User: How does this nanobody sit on its target, a globin-family domain?

Target: MKLSDLLSIHESLELAAERVDDLVPLVYERFFALRPDARALFGNDALGRGRMFNETLTMILECTQEVGYLEGIVEREVGDHREYGATLSMYESYFEAVVQAMQDAVGESWTPSHEESWRRQLKHLMSIVARHAQIADGPLNH

Starting nanobody: EVQLVESGGGVVQPGGSLRLSCVASRIIIRFNRMAWYRQTPGNQRDWLATITSRGSTNYADSVKGRFTVSRDNAKNTVYLQMNSLRPEDTALYYCRDGNGVYWGQGTLVTVSS

Predicted starting complex, target first:
């Protein structure tokens, strides 16, 4: 991760934290608007919603590869015979919701630099999720 | 793994004061709503106070005016200042992220003569 991206993301989070009390409801309202089918997975799971958002921030800001809750969702989706691509599509929509919620919270102070930095880091997170989804799919042999 | 570690509990006389601390790791309290709860034996955990990322606070009626929640973002620590303590404040005290995901192990406060 570039230092400039980390600084830009941290700046946008500080701006959001000054303007809203809690980002999690904003993220999940956007997510459910993009993916109504995700309500069945997350709609009644406040613990899961908070954990997923915390893992997202921690992976970006602390450069961790700890994806415990994300990994659990991947295992359920793959274990229920759902398509690998459908699982990744759901995470793409979740990360899009994160960007939209950040833009909503930061408002007029949101810049192209903020948006570019967030989208780059969330694309990196997608690669991490994809690796864990491939592992959760079991042996790659036939 | 997220950890929340409460400290500062102890034995205090009625009318006394204590300051509880909750040190967080692998959760960034600056960007999260944080809360305090307490529990007596055989009962549910009772919500006491919340502090938001903006620093807005809210309190249960039973502690309003006596307890103050605050935080130090640089230390990733949440505090509960407890004044004018009463015997009914005797409990195990917990901090929690405000989205309800992570609990600490608790710190015991005993208010007795």
């Amino acid at each position: 991760m570039k230092l400039s991206d980390l600084l830009s993301i941290h700046e946008s989070l500080e701006l959001a934290a000054e303007r809203v009390d809690d980002l999690v409801p904003l993220v999940y309202e956007r997510f459910f608007a993009l993916r109504p089918d995700a309500r069945a997975l997350f709609g009644n799971d406040a613990l899961g919603r908070g954990r997923m958002f915390n893992e997202t921030l921690t992976m970006i800001l602390e450069c961790t590869q700890e994806v415990g809750y994300l990994e659990g969702i991947v295992e359920r989706e793959v274990g229920d015979h759902r398509e690998y691509g459908a699982t990744l599509s759901m995470y793409e929509s979740y990360f899009e919701a994160v960007v939209q919620a950040m833009q909503d919270a930061v408002g007029e102070s949101w810049t192209p630099s903020h948006e570019e930095s967030w989208r780059r880091q969330l694309k990196h997170l997608m690669s991490i999720v994809a690796r864990h989804a491939q592992i959760a799919d079991g042996p790659l042999n036939h | 793994e997220v950890q929340l570690v409460e400290s500062g509990g102890g034995v205090v006389q009625p009318g006394g004061s204590l300051r509880l601390s909750c040190v967080a790791s692998r959760i960034i309290i600056r960007f999260n709503r944080m809360a305090w709860y307490r529990q007596t034996p055989g009962n549910q955990r009772d919500w006491l106070a919340t502090i938001t990322s903006r620093g807005s606070t809210n309190y249960a009626d039973s502690v309003k005016g006596r307890f103050t929640v605050s935080r130090d973002n640089a230390k990733n620590t949440v505090y509960l200042q407890m004044n004018s303590l009463r015997p009914e404040d005797t409990a195990l005290y917990y901090c929690r992220d405000g989205n309800g995901v992570y609990w600490g192990q608790g710190t015991l406060v005993t208010v007795s003569s």

Model: All structures and binding changes here are computational predictions, not measurements. Numbering is sequential along each chain. The nanobody's CDR1 lies against target helices bearing Leu13, Leu57 and Leu61, CDR2 meets the target's Val20–Asp22 loop, and CDR3 reaches its Leu47 and Arg51.

User: The first mutant makes two nanobody replacements, Ser53Arg and Tyr102Arg. Ser53 hydrogen-bonds to the target backbone at Ala17, Val20 and Asp21; Tyr102 rests against target Arg51. What happens?

Model: The pair is predicted to be harmful, leaving no reliable placement. Arginine may crowd serine's niche or repel Arg51.

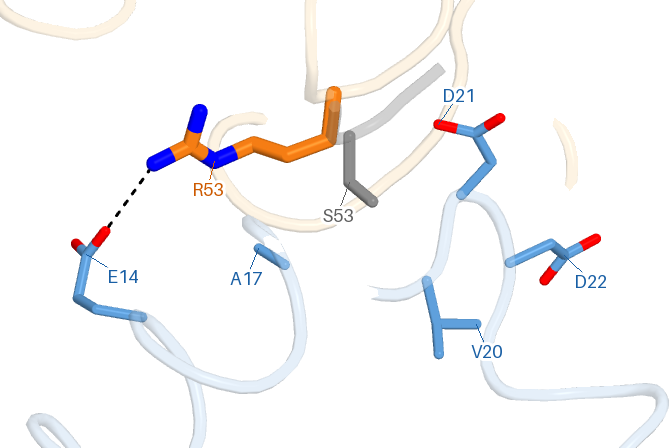
Ser53Arg near Ala17, Val20 and Asp21, with the old side chain gray, the new orange and target residues blue. Each close-up shows one of several predicted models, with close polar atoms joined by dashes; the text goes by what most predictions agree on, which may be fewer bonds.

User: What about Thr52Arg with Tyr102Ile? Thr52 hydrogen-bonds to target Asp21, and Tyr102 touches Arg51.

Model: This mutant is also predicted to be harmful, and its position is uncertain. Despite its complementary charge, arginine may be too long to replace threonine's short-range bond.

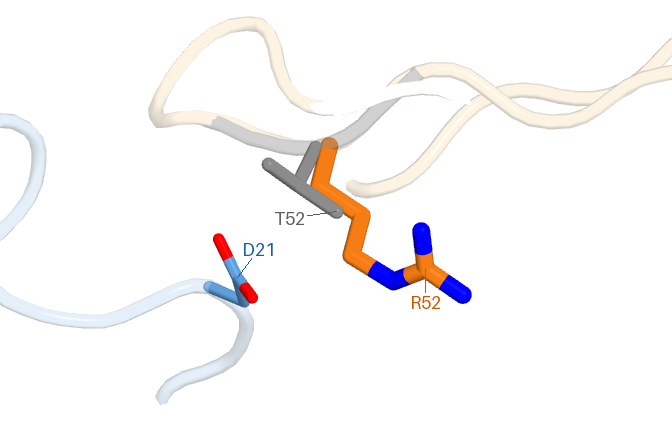
Thr52Arg beside target Asp21.

User: And Ser53Glu with Arg54Ser? Ser53 bonds to the target loop's backbone, while Arg54 forms a salt bridge with its Asp21.

Model: The replacements are predicted to be harmful, with no dependable pose. Removing a positive charge and adding a negative one probably suits this acidic loop poorly.

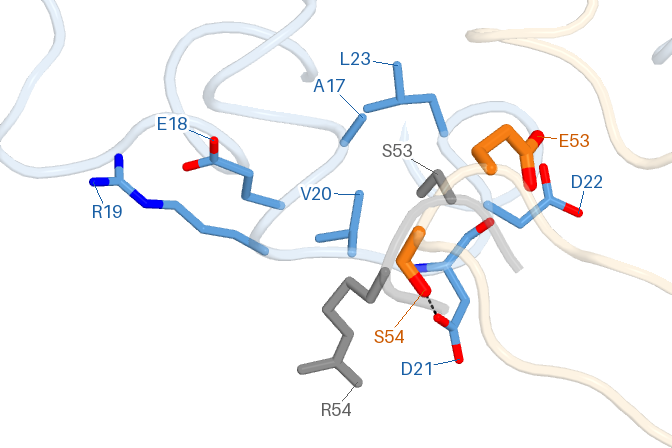
Ser53Glu and Arg54Ser near target Ala17 through Leu23.

User: Suppose Arg54Ser comes with Phe31Leu? Besides Arg54's bridge, this involves Phe31's contacts with target Leu13, Glu14, Ala17, Leu57 and Leu61.

Model: That is predicted to be harmful, and the docking is unclear. The missing bridge or a smaller hydrophobic anchor could be responsible. The start remains the working design.

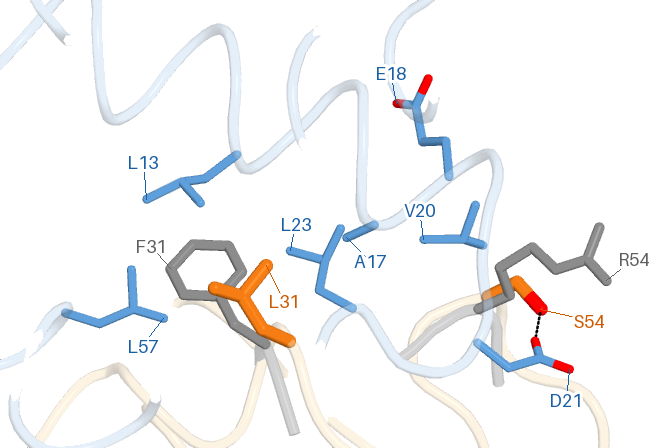
Phe31Leu and Arg54Ser near target Leu13, Asp21 and Leu57.

User: How about Arg26Leu with Val101Gly? Arg26 pairs with target Glu66 and bonds through its backbone to Asn54; Val101 touches target Leu47.

Model: Together they are predicted to be helpful, and this becomes the working design. Leu26 meets target Glu62, while Gly101 only grazes Leu47 and Arg51. The nanobody's Ile27 gains a backbone bond to Glu62, and its Ile28 reaches Asn54 and Leu57, though Phe31 leaves Leu57. CDR1 seems to resettle, but neither replacement can be credited alone.

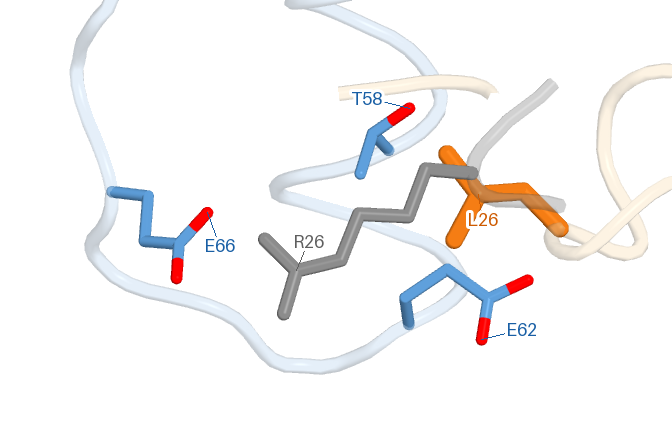
Arg26Leu near target Thr58, Glu62 and Glu66.

User: From there, Ile27Lys and Gly101Met? Ile27 has that backbone bond to Glu62, and Gly101 skims Leu47 and Arg51.

Model: The combination is predicted to be very harmful, with no trustworthy arrangement. Lysine may sit badly near the target's leucines, or methionine may crowd CDR3.

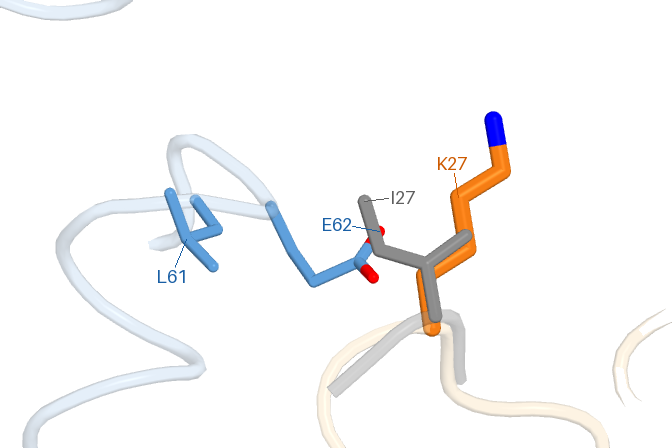
Ile27Lys, overlaid on the earlier design's pose, near target Leu61 and Glu62.

User: What of Arg33Glu with Gly100Asn? Arg33 forms a salt bridge with target Asp22, and Gly100's backbone bonds to target Arg51.

Model: These are predicted to be strongly harmful, and placement becomes unreliable. Glutamate would likely repel Asp22, and asparagine may disfavor a backbone shape that glycine allows.

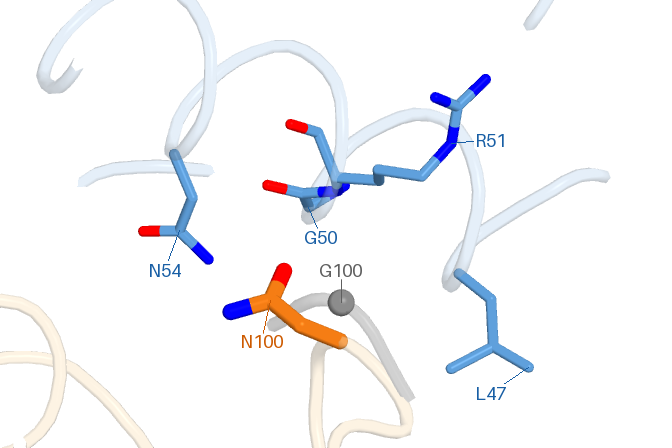
Gly100Asn near target Leu47, Gly50, Arg51 and Asn54.

User: And Asn32Gln with Gly101Val? Asn32 hydrogen-bonds to target Asn54; Gly101 brushes Leu47 and Arg51.

Model: This mutant is predicted to be harmful. Gln32 keeps the bond, Ile27 reaches target His10, and Val101 touches Arg51, but the nanobody's Gly100 and Tyr102 lose Arg51. Valine may displace its neighbors, although the longer glutamine could contribute.

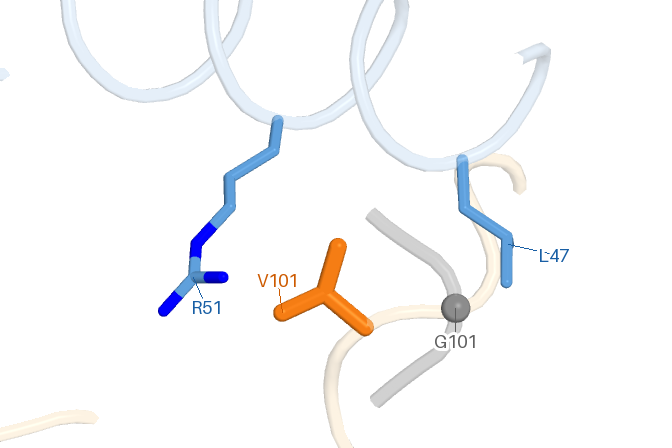
Gly101Val near target Leu47 and Arg51.

User: What about Ile28Leu with Asp97Gly? Ile28 lies against target Asn54, Leu57 and Leu61, and Asp97 hydrogen-bonds to Asn54.

Model: They are predicted to be very harmful, without a credible pose. Glycine removes the bonding side chain and may loosen CDR3; leucine's different branching could matter too.

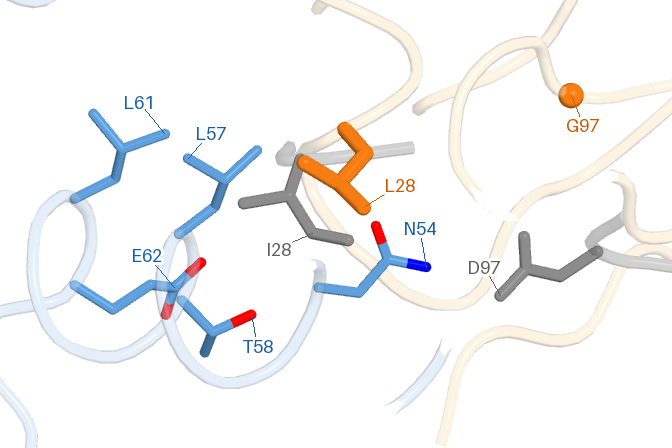
Ile28Leu and Asp97Gly near target Asn54, Leu57 and Leu61.

User: And Ile27Arg with Arg54Trp? Ile27's backbone bonds to Glu62, while Arg54 runs along target Glu18 to Asp21, bridging to the latter.

Model: The exchange is predicted to be severely harmful, leaving the fit unresolved. Tryptophan cannot form that salt bridge, and a charge at 27 may be unwelcome.

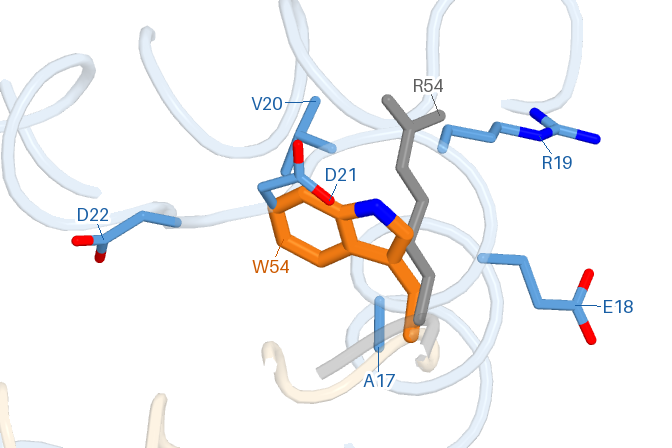
Arg54Trp, overlaid on the earlier design's pose, near target Ala17 through Asp22.

User: How do Leu26Trp and Phe31Met fare? Leu26 touches target Glu62; Phe31 contacts Leu13, Glu14 and Leu61.

Model: They are predicted to be very helpful, giving a new working design. Trp26 nestles against target His10, Leu13, Glu14 and Leu61, hydrogen-bonding to Glu14. Met31 contacts Leu13, Ala17, Leu23 and Leu57. The nanobody's Ile27 trades its Glu62 bond for Leu57 and Thr58, while Ile28 loses Asn54 and Leu57. Flexible methionine plausibly leaves room for the large ring, so the two may share this hydrophobic patch.

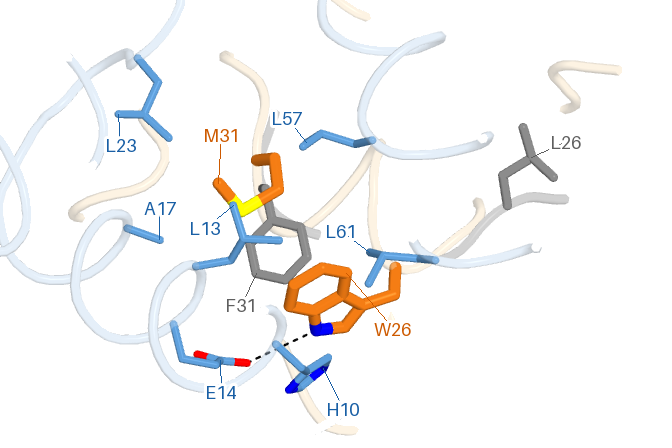
Leu26Trp and Phe31Met near target His10, Leu13, Glu14, Leu23, Leu57 and Leu61.

User: Then Trp26His with Thr52Glu? Trp26 has those helix contacts, and Thr52 bonds to Asp21.

Model: This pairing is predicted to be very harmful, with no convincing placement. Histidine offers less hydrophobic surface, and glutamate probably repels Asp21.

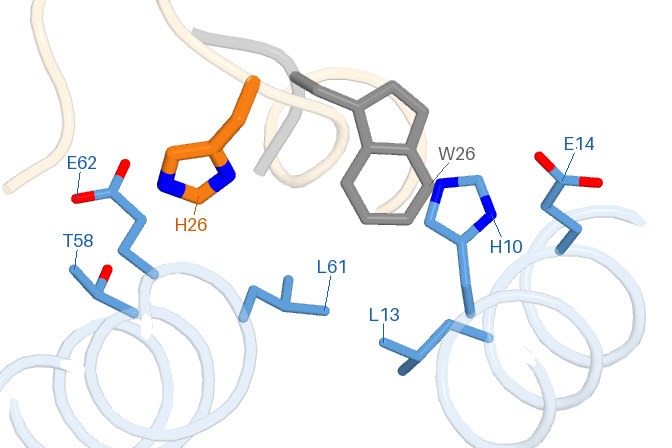
Trp26His near target His10, Leu13, Glu14 and Leu61.

User: What about Met31Tyr with Asn99Ile? Met31 sits among the target's leucines; Asn99 bonds to its Asp22 and touches Val24.

Model: The mutant is predicted to be strongly harmful. Tyr31 keeps hydrophobic contacts and bonds to Glu14, but Trp26 loses that bond along with His10 and Leu13. Ile99 shifts to target Gly50 and Asn54. The rings may compete for space, and the lost Asp22 bond may also count.

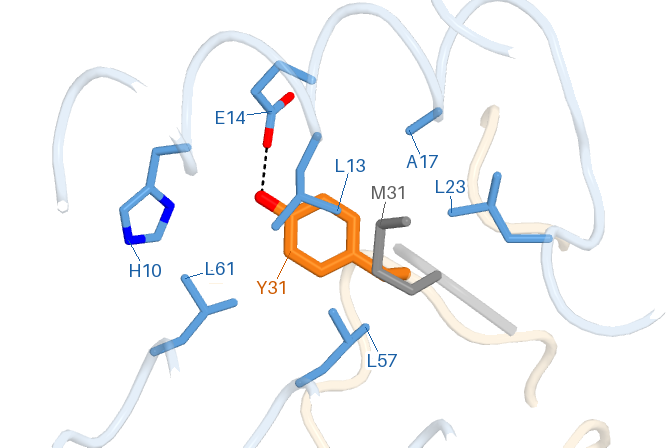
Met31Tyr near target Leu13, Glu14, Ala17 and Leu57.

User: And Met31Trp with Arg54Tyr? Met31 contacts Leu13, Ala17, Leu23 and Leu57, and Arg54 bridges to Asp21.

Model: These too are predicted to be very harmful. Trp31 reaches His10 and bonds to Leu13's backbone, while Trp26 again loses His10, Leu13 and its Glu14 bond. Tyr54 touches Glu18 and Asp21 without a salt bridge. Both crowding and lost charge are plausible causes.

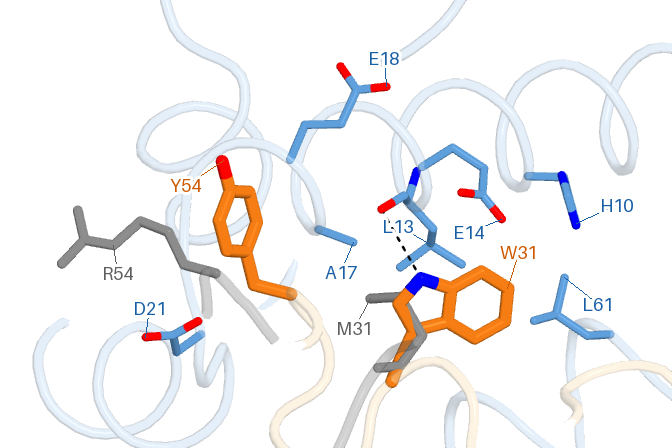
Met31Trp and Arg54Tyr near target His10, Leu13, Glu18 and Asp21.

User: What about Arg30Pro with Gly101Glu? Arg30 touches target Ala17 and forms a salt bridge with Glu14; Gly101 grazes Leu47 and Arg51.

Model: They are predicted to be very harmful, and the pose is indeterminate. Proline removes the bridge and may distort CDR1, while glutamate could crowd CDR3.

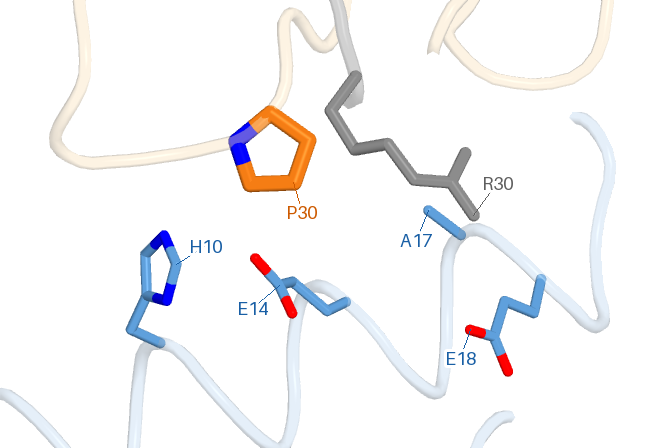
Arg30Pro near target His10, Glu14, Ala17 and Glu18.

User: Which design comes out best, and what does this target want?

Model: The best carries Arg26Trp, Phe31Met and Val101Gly, with a confidently modelled interface and predicted binding far better than the start.

Its sequence: EVQLVESGGGVVQPGGSLRLSCVASWIIIRMNRMAWYRQTPGNQRDWLATITSRGSTNYADSVKGRFTVSRDNAKNTVYLQMNSLRPEDTALYYCRDGNGGYWGQGTLVTVSS

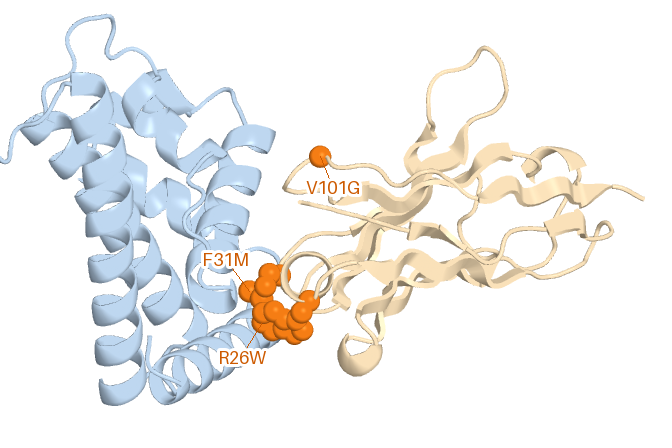
The final complex, with the target pale blue, the nanobody pale orange and side chains differing from the start as orange spheres.

The predictions favor hydrophobic CDR1 side chains against the target's leucines: a large aromatic at 26, isoleucine at 27 and flexible methionine at 31. They favor the nanobody's Arg30, Arg33 and Arg54 opposite target Glu14, Asp22 and Asp21, respectively, with small hydroxyl-bearing residues at 52 and 53 beside Asp21. Its polar Asn32 and Asp97 bond to target Asn54, and Asn99 to Asp22, while glycines at 100 and 101 and Tyr102 suit the surface around Arg51.

Because replacements come in pairs, these individual preferences are inferences. The predictions argue against acidic residues facing the acidic loop, losing Arg54, positive charge at 27, bulk at 52, 53 or 101, and a ring at 31 alongside Trp26.